The binder covers a stretch of a Bifidobacterium GTP-binding protein where a largely nonpolar helix lies beside a run of strands, continuing over a loop to another helical patch. The binder is a 63-residue miniprotein with two helices.

Target sequence: MFNVDDSELQNSELKKKLADSVAPAPAIFLNAQFESELTELDEADAREMLQDAGLEESGLDQLARVGFDILGLQTFLTAGEKEVRAWQIHKGWTAPQAAGVIHTDFEKGFIKAEVVSYDDFVDANGSMAKIKEEGKLRLEGKDYVMQDGDIVEFKFNVSKA

Starting binder: DFAATFERLMQEAIQRASREVTKRRGELSILEAIILLRRVLKRGFRRAAKRFLNIVFEELRRQ

Predicted structure:
């Protein structure tokens, strides 16, 4: 990770030289003062500040994304009438393994997972009927490998736990 | 080790975001709650990344 000023951040040749010096490790460039100011803003103001600086994402957002990639971390979401939660799993985990993060009994009693992507969920305005009608609700078995950001409802046999 | 610290900080950010959104679950539609969760998560990951950097820099300074 490299802390650079705004002019250095726009210097593609300098960034390439620094990235080559640490290869094959990834290089991340950021302005520490700029990043500190971003963390204090709401999402709309932070996005505007990034756009005014000509950036697609903050250096801290890039660090988080790259760290998730290197460590093989991902998330899935569960949403019900009483709670909405996110859960951390490792890349390559199956649906039963993901269910086990919620409770160990859920892995043992796993029957199936009902899965929809975040984008498809939002595109349908959260309507399960529309998601099903469009063929976007997936019924997945125990061999399903979880994808990052899946919105999932697990079905269990609690008597077999 | 820095890998374990990174994973722990991100896990904590996830748990905090989940609690924050769940406190408001009854006030929101399921669509609004999911959108809010995604937004709160992104903010939480950014804060966790800042904490991670601070820990790394303090450890390197102590060397």
């Amino acid at each position: 990770m490299f802390n650079v000023d705004d002019s250095e951040l726009q210097n593609s040749e300098l960034k390439k030289k620094l990235a080559d010096s640490v290869a094959p490790a990834p290089a991340i460039f950021l302005n520490a003062q700029f990043e500190s100011e971003l963390t204090e803003l709401d999402e709309a103001d932070a996005r505007e500040m990034l756009q005014d600086a000509g950036l697609e994402e903050s250096g801290l957002d890039q660090l988080a994304r790259v760290g998730f990639d290197i460590l093989g971390l991902q998330t899935f979401l569960t949403a019900g009438e009483k709670e909405v939660r996110a859960w951390q799993i490792h890349k390559g985990w199956t649906a039963p393994q993901a269910a086990g993060v919620i409770h160990t009994d859920f892995e043992k009693g796993f029957i199936k997972a009902e899965v929809v992507s975040y984008d498809d969920f939002v595109d349908a305005n959260g309507s399960m009927a529309k998601i099903k009608e469009e063929g976007k609700l997936r019924l997945e078995g125990k061999d399903y490998v979880m994808q990052d950001g899946d919105i999932v409802e697990f079905k269990f046999n609690v008597s077999k736990a | 080790d820095f890998a374990a610290t990174f994973e722990r900080l991100m896990q904590e950010a996830i748990q905090r975001a989940s609690r924050e959104v769940t406190k408001r679950r009854g006030e929101l539609s399921i669509l609004e709650a999911i959108i809010l969760l995604r937004r709160v998560l992104k903010r939480g990951f950014r804060r966790a990344a800042k904490r991670f950097l601070n820990i790394v820099f303090e450890e390197l300074r102590r060397q």

All structures and binding effects here come from computation, and none has been tested experimentally. Every change is made in the binder, on the best version so far, called the working design.

## Mutant 1: T5A, I30M, F52Y

T5 has no steady target contact, I30 rests on target A79 and F121, and F52 grazes target L63. The mutant performs about like the start in silico and is set aside. M30 adds target G80, but binder I34 loses target V84, and the other two positions remain peripheral.

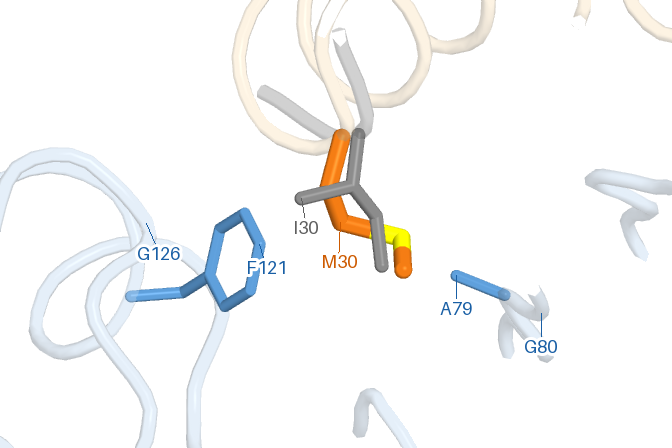
I30M near target A79, G80 and F121, with the old side chain gray, the new one orange and target residues blue. The close-ups each come from a single predicted structure, whose polar contacts are dashed; the description keeps to bonds found in a majority of the models.

## Mutant 2: Q11N, F45R, K50S

Q11 lies against target Q88 and F45 against target F68, while K50 touches target L60 and hydrogen-bonds to S36. Predicted binding is essentially unchanged, so the start stays. N11 makes a backbone hydrogen bond with Q88, and R45 keeps F68 while bonding to target T75. S50 loses the S36 bond, which may offset those gains.

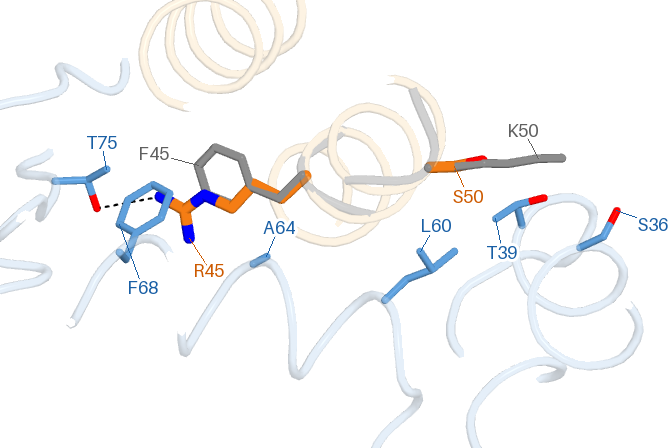
F45R and K50S with target S36, L60, F68 and T75.

## Mutant 3: Q11Y, R38F

Q11 meets target Q88, and R38 leans on target Y118. The pair is computed to be neutral and is not kept. Both aromatic rings simply inherit the old partners.

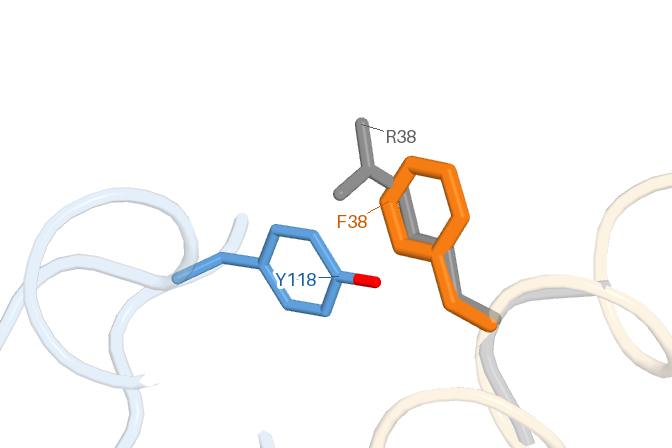
R38F beside target Y118.

## Mutant 4: F6W, M10I, I14L

On the first helix, F6 nestles among target A64, G67, F68, L71 and L73. M10 touches target A64 and F68, and I14 touches target T75, A86 and Q88. This mutant underperforms in silico and is dropped. W6 loses F68 and L73, I10 loses A64, and L14 trades A86 for W87. Shape seems to matter here beyond hydrophobicity, though no single change can be blamed.

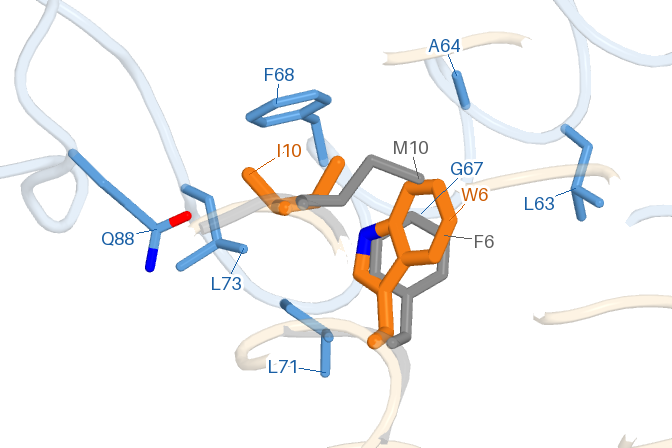
F6W and M10I with target A64, G67, F68, L71 and L73.

## Mutant 5: I35L

I35 only brushes target Y118 and V122. The swap makes no appreciable difference in silico and is left out. Leucine settles against V122, apparently too modest a gain to register.

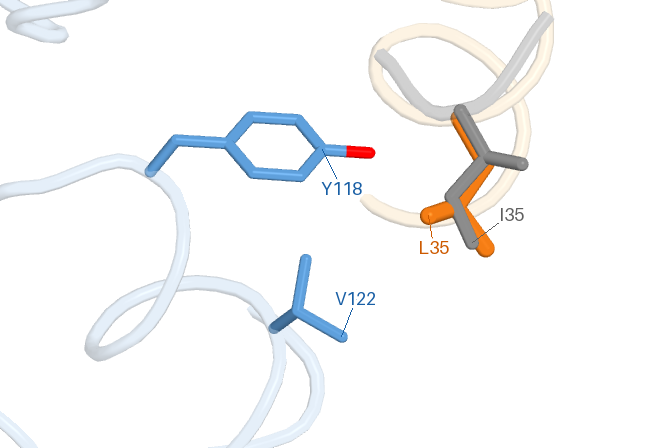
I35L near target Y118 and V122.

## Mutant 6: I30K, L41A, A49P

Along the second helix, I30 contacts target A79 and F121, L41 target A86, and A49 target L60 and L63. The result is expected to be a weaker binder and is discarded. The binder shifts position: K30 keeps its partners, A41 meets target T75, and P49 has no steady contact. Proline may distort the helix, although its effect is not isolated.

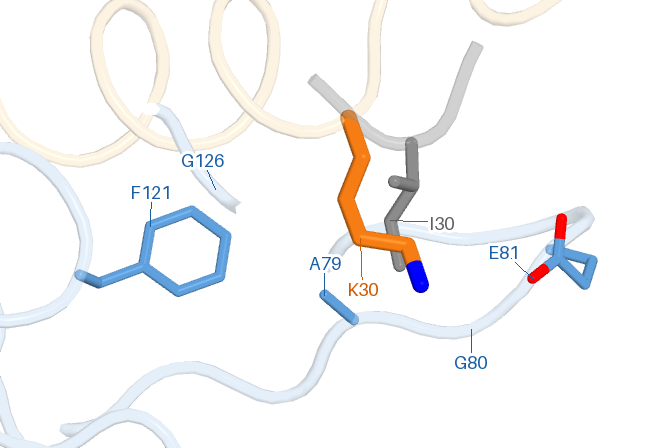
I30K near target A79 and F121.

## Mutant 7: Q11N, I14T, F45R

Q11 touches target Q88, I14 spans target T75, A86 and Q88, and F45 meets target F68. The combination outperforms the start in silico and becomes the working design.

N11 and R45 form the same hydrogen bonds as in mutant 2, and T14 sits against target A86 and W87. Binder E7 and Q15 again gain bonds to target Q88 and R85. The smaller, more polar threonine may suit these strands, but this mutant also retains K50, unlike mutant 2, so the credit is uncertain.

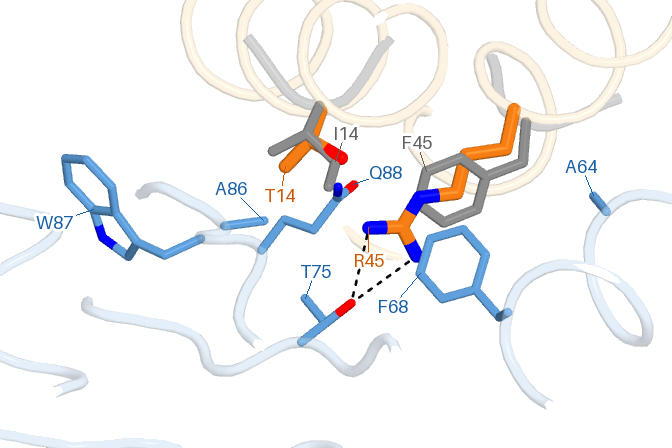
I14T and F45R with target F68, T75, A86, W87 and Q88.

## Mutant 8: I34V

I34 reaches into a nonpolar cluster of target L77, A79, V84, Y118, F121 and I151. Valine is computed to be about equally good, and isoleucine stays. V34 retains only Y118 and F121, so the contacts do not explain the tolerance.

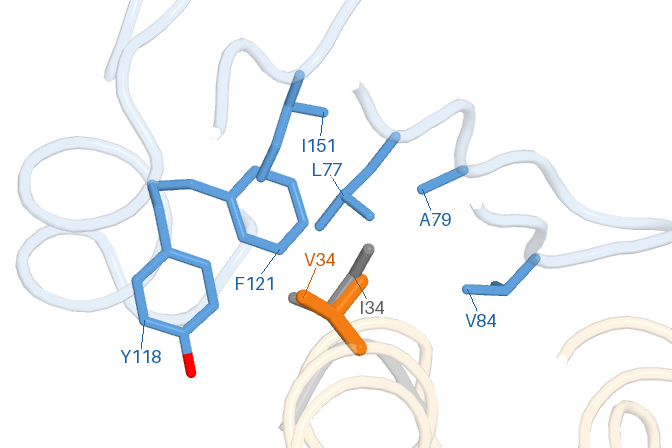
I34V among target L77, A79, V84, Y118, F121 and I151.

## Mutant 9: A49S

A49 sits against target L60 and L63. Expected binding hardly moves, and the change is not adopted. Serine keeps both contacts and hydrogen-bonds to the L60 backbone, perhaps just repaying the cost of burying a hydroxyl.

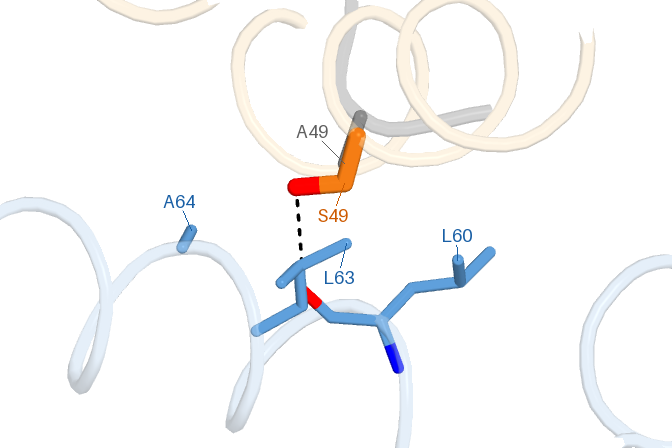
A49S with target L60, L63 and A64.

## Mutant 10: M10Y, R25M

M10 contacts target A64 and F68. R25 runs along target E81, K82 and E83 and hydrogen-bonds to the G80 backbone. These changes are computed to be strongly unfavorable and are rejected.

Y10 bonds to the target helix backbone and spreads onto G67, L71 and L73, while binder F6 loses A64 and F68. M25 gives up G80 and E81. Crowding of F6 and a looser hold on the loop could both contribute.

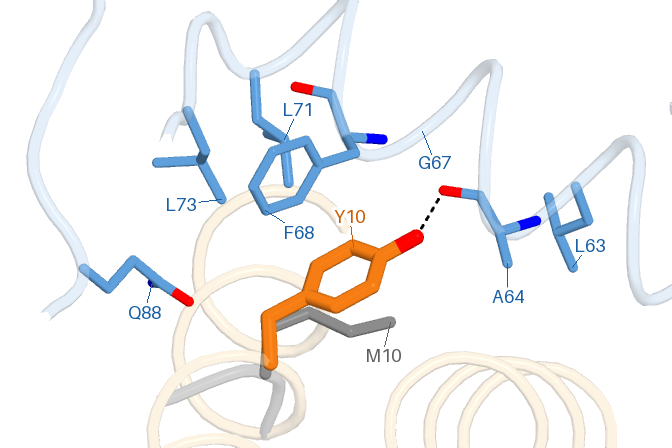
M10Y beside target A64, G67, F68, L71 and L73.

## Mutant 11: I35L, F52Y

In the working design, I35 grazes target Y118 and F52 has no steady target contact. Together the changes give what is expected to be a stronger binder, and both are carried forward. L35 lightly touches target Y118 and V122, and Y52 skims target L63. Such faint contacts do not explain the gain, and both changes appeared earlier in neutral mutants.

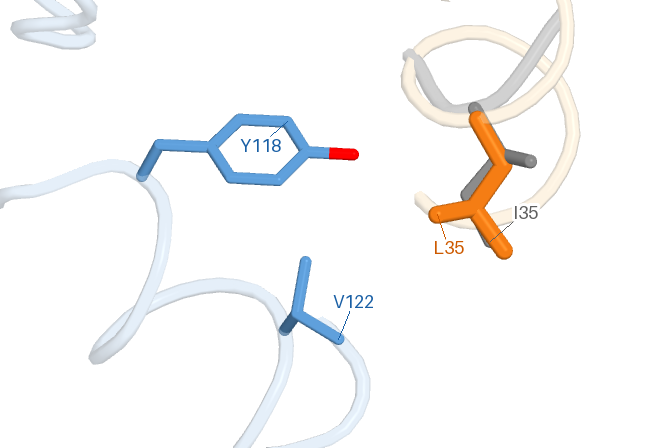
I35L with target Y118 and V122.

## Mutant 12: F6W, I30L, R39P

F6 fills its site around target F68, I30 lies on target A79 and F121, and R39 just reaches target E43. The mutant underperforms by a wide margin in silico and is abandoned. L30 and P39 keep the old contacts, but W6 again loses target F68 and L73. A poorly fitting tryptophan and a mid-helix proline are both plausible causes.

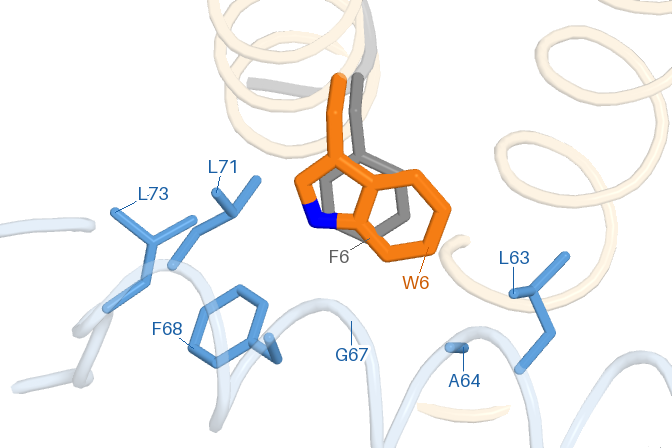
F6W with target L63, A64, G67, F68, L71 and L73.

## Mutant 13: R38M

R38 rests against target Y118. Methionine here is computed to be favorable and joins the working design. M38 keeps Y118 and adds target L77. A flexible, uncharged chain probably suits this nonpolar patch, reaching a residue that neither arginine nor the phenylalanine of mutant 3 engages.

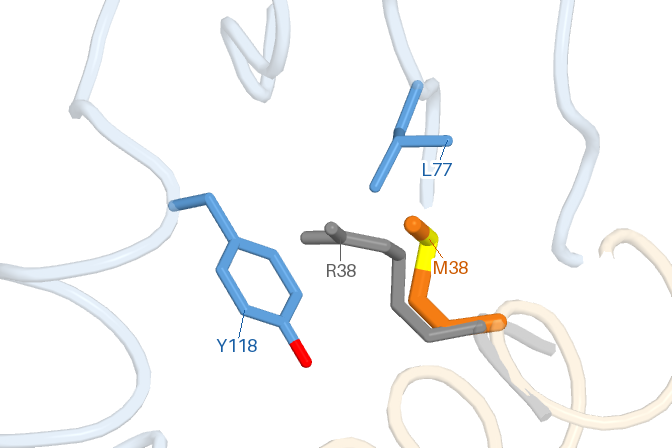
R38M with target L77 and Y118.

## Mutant 14: D1N, R45A

D1 has no steady target contact, whereas R45 lies on target F68 and hydrogen-bonds to T75. Weaker binding is expected, so neither change stays. N1 remains free of the target, and A45 loses both partners, merely grazing target A64. That loss is the likelier cause.

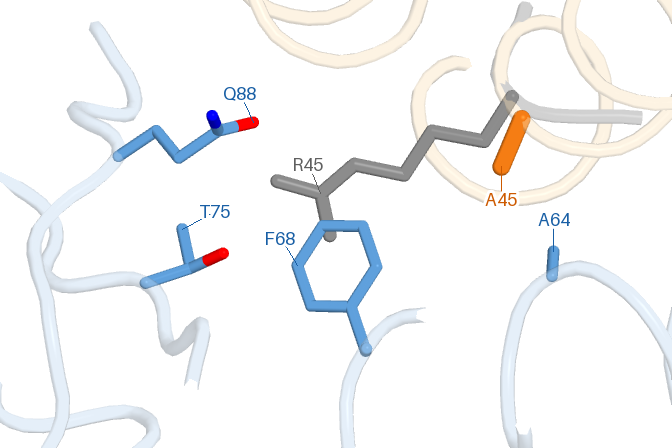
R45A with target A64, F68 and T75.

## Mutant 15: L37A

L37 covers target R85 and A86. With alanine, the design is expected to be a much weaker binder, and leucine is retained. A37 only skims target L77 and V84, while binder T22 loses its hydrogen bond to the V84 backbone. Removing the bulk probably leaves a gap that loosens neighboring contacts.

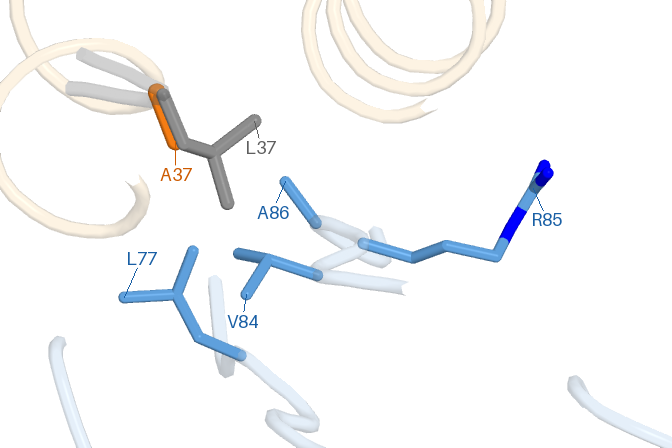
L37A with target L77, V84, R85 and A86.

## Mutant 16: A49S

A49 still touches target L60 and L63 in the updated working design. Serine again comes out level in silico and is passed over. It now bonds to the backbone of both target L60 and A64, a reminder that added hydrogen bonds need not improve predicted binding.

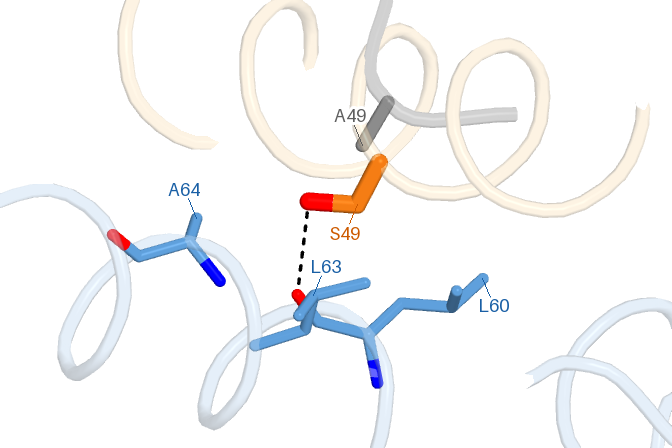
A49S beside target L60, L63 and A64.

## Mutant 17: R25V

R25 hydrogen-bonds to the target G80 backbone and stretches along E81 through V84. The change is computed to be unfavorable, so arginine stays. V25 loses G80 and E81, as methionine did in mutant 10. This suggests the loop prefers a long side chain that can donate a hydrogen bond.

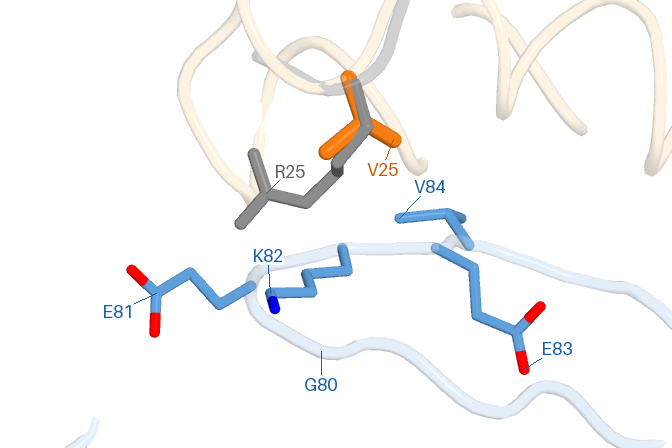
R25V along target G80 through V84.

## Mutant 18: I30M, R43K, Y52F

I30 contacts target A79 and F121, R43 has no steady partner, and Y52 grazes target L63. This set underperforms the working design in silico and is not kept. M30 and F52 hold the same contacts, and K43 brushes target L41 and D42. The contacts offer little explanation, though the mutant does undo part of mutant 11.

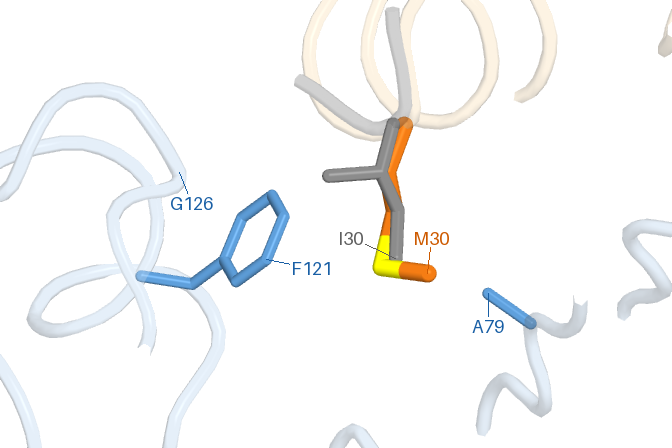
I30M near target A79, F121 and G126.

## Mutant 19: A33L

A33 sits against target V84. Leucine is expected to make a weaker binder and is rejected. L33 still meets V84, but binder R25 loses that residue and binder I34 loses target A79. The larger side chain probably crowds its neighbors.

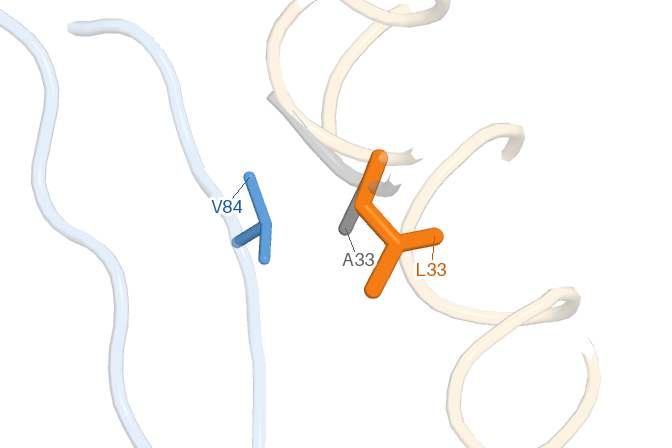
A33L against target V84.

## What this target wants

The best design overall is mutant 13, which carries Q11N, I14T, I35L, R38M, F45R and F52Y. It far outperforms the start in silico, with a confidently predicted interface.

Final binder: DFAATFERLMNEATQRASREVTKRRGELSILEAILLLMRVLKRGRRRAAKRYLNIVFEELRRQ

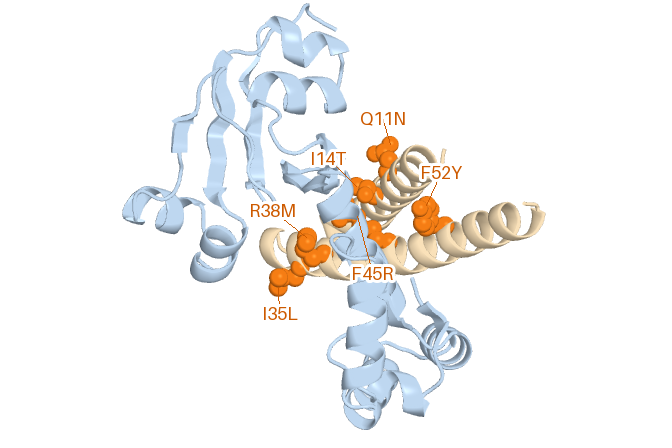
The final complex, with the target pale blue, the binder pale orange and the changed side chains as orange spheres.

The predictions favor well-fitted nonpolar side chains in two regions. Binder F6 and M10 cover the target helix around A64 and F68. Binder I30, I34, L37 and M38 cover the strands and the patch around target Y118 and F121. Leucine's bulk at 37 and methionine at 38 have the clearest support, while position 34 tolerates valine.

Polar groups appear to suit the strands and loop, where binder E7, N11, Q15, S18 and T22 supply hydrogen bonds beside the small T14. The models favor arginine at 25 to reach target G80, and at 45 to span target F68 and T75. They also favor small residues at 33 and 49, and L35 with Y52 as a pair.

The predictions argue against trimming binder positions 25, 37 or 45, or enlarging 33. Tryptophan at 6, tyrosine at 10 and prolines in the second helix also look risky, although each was tried only alongside other changes.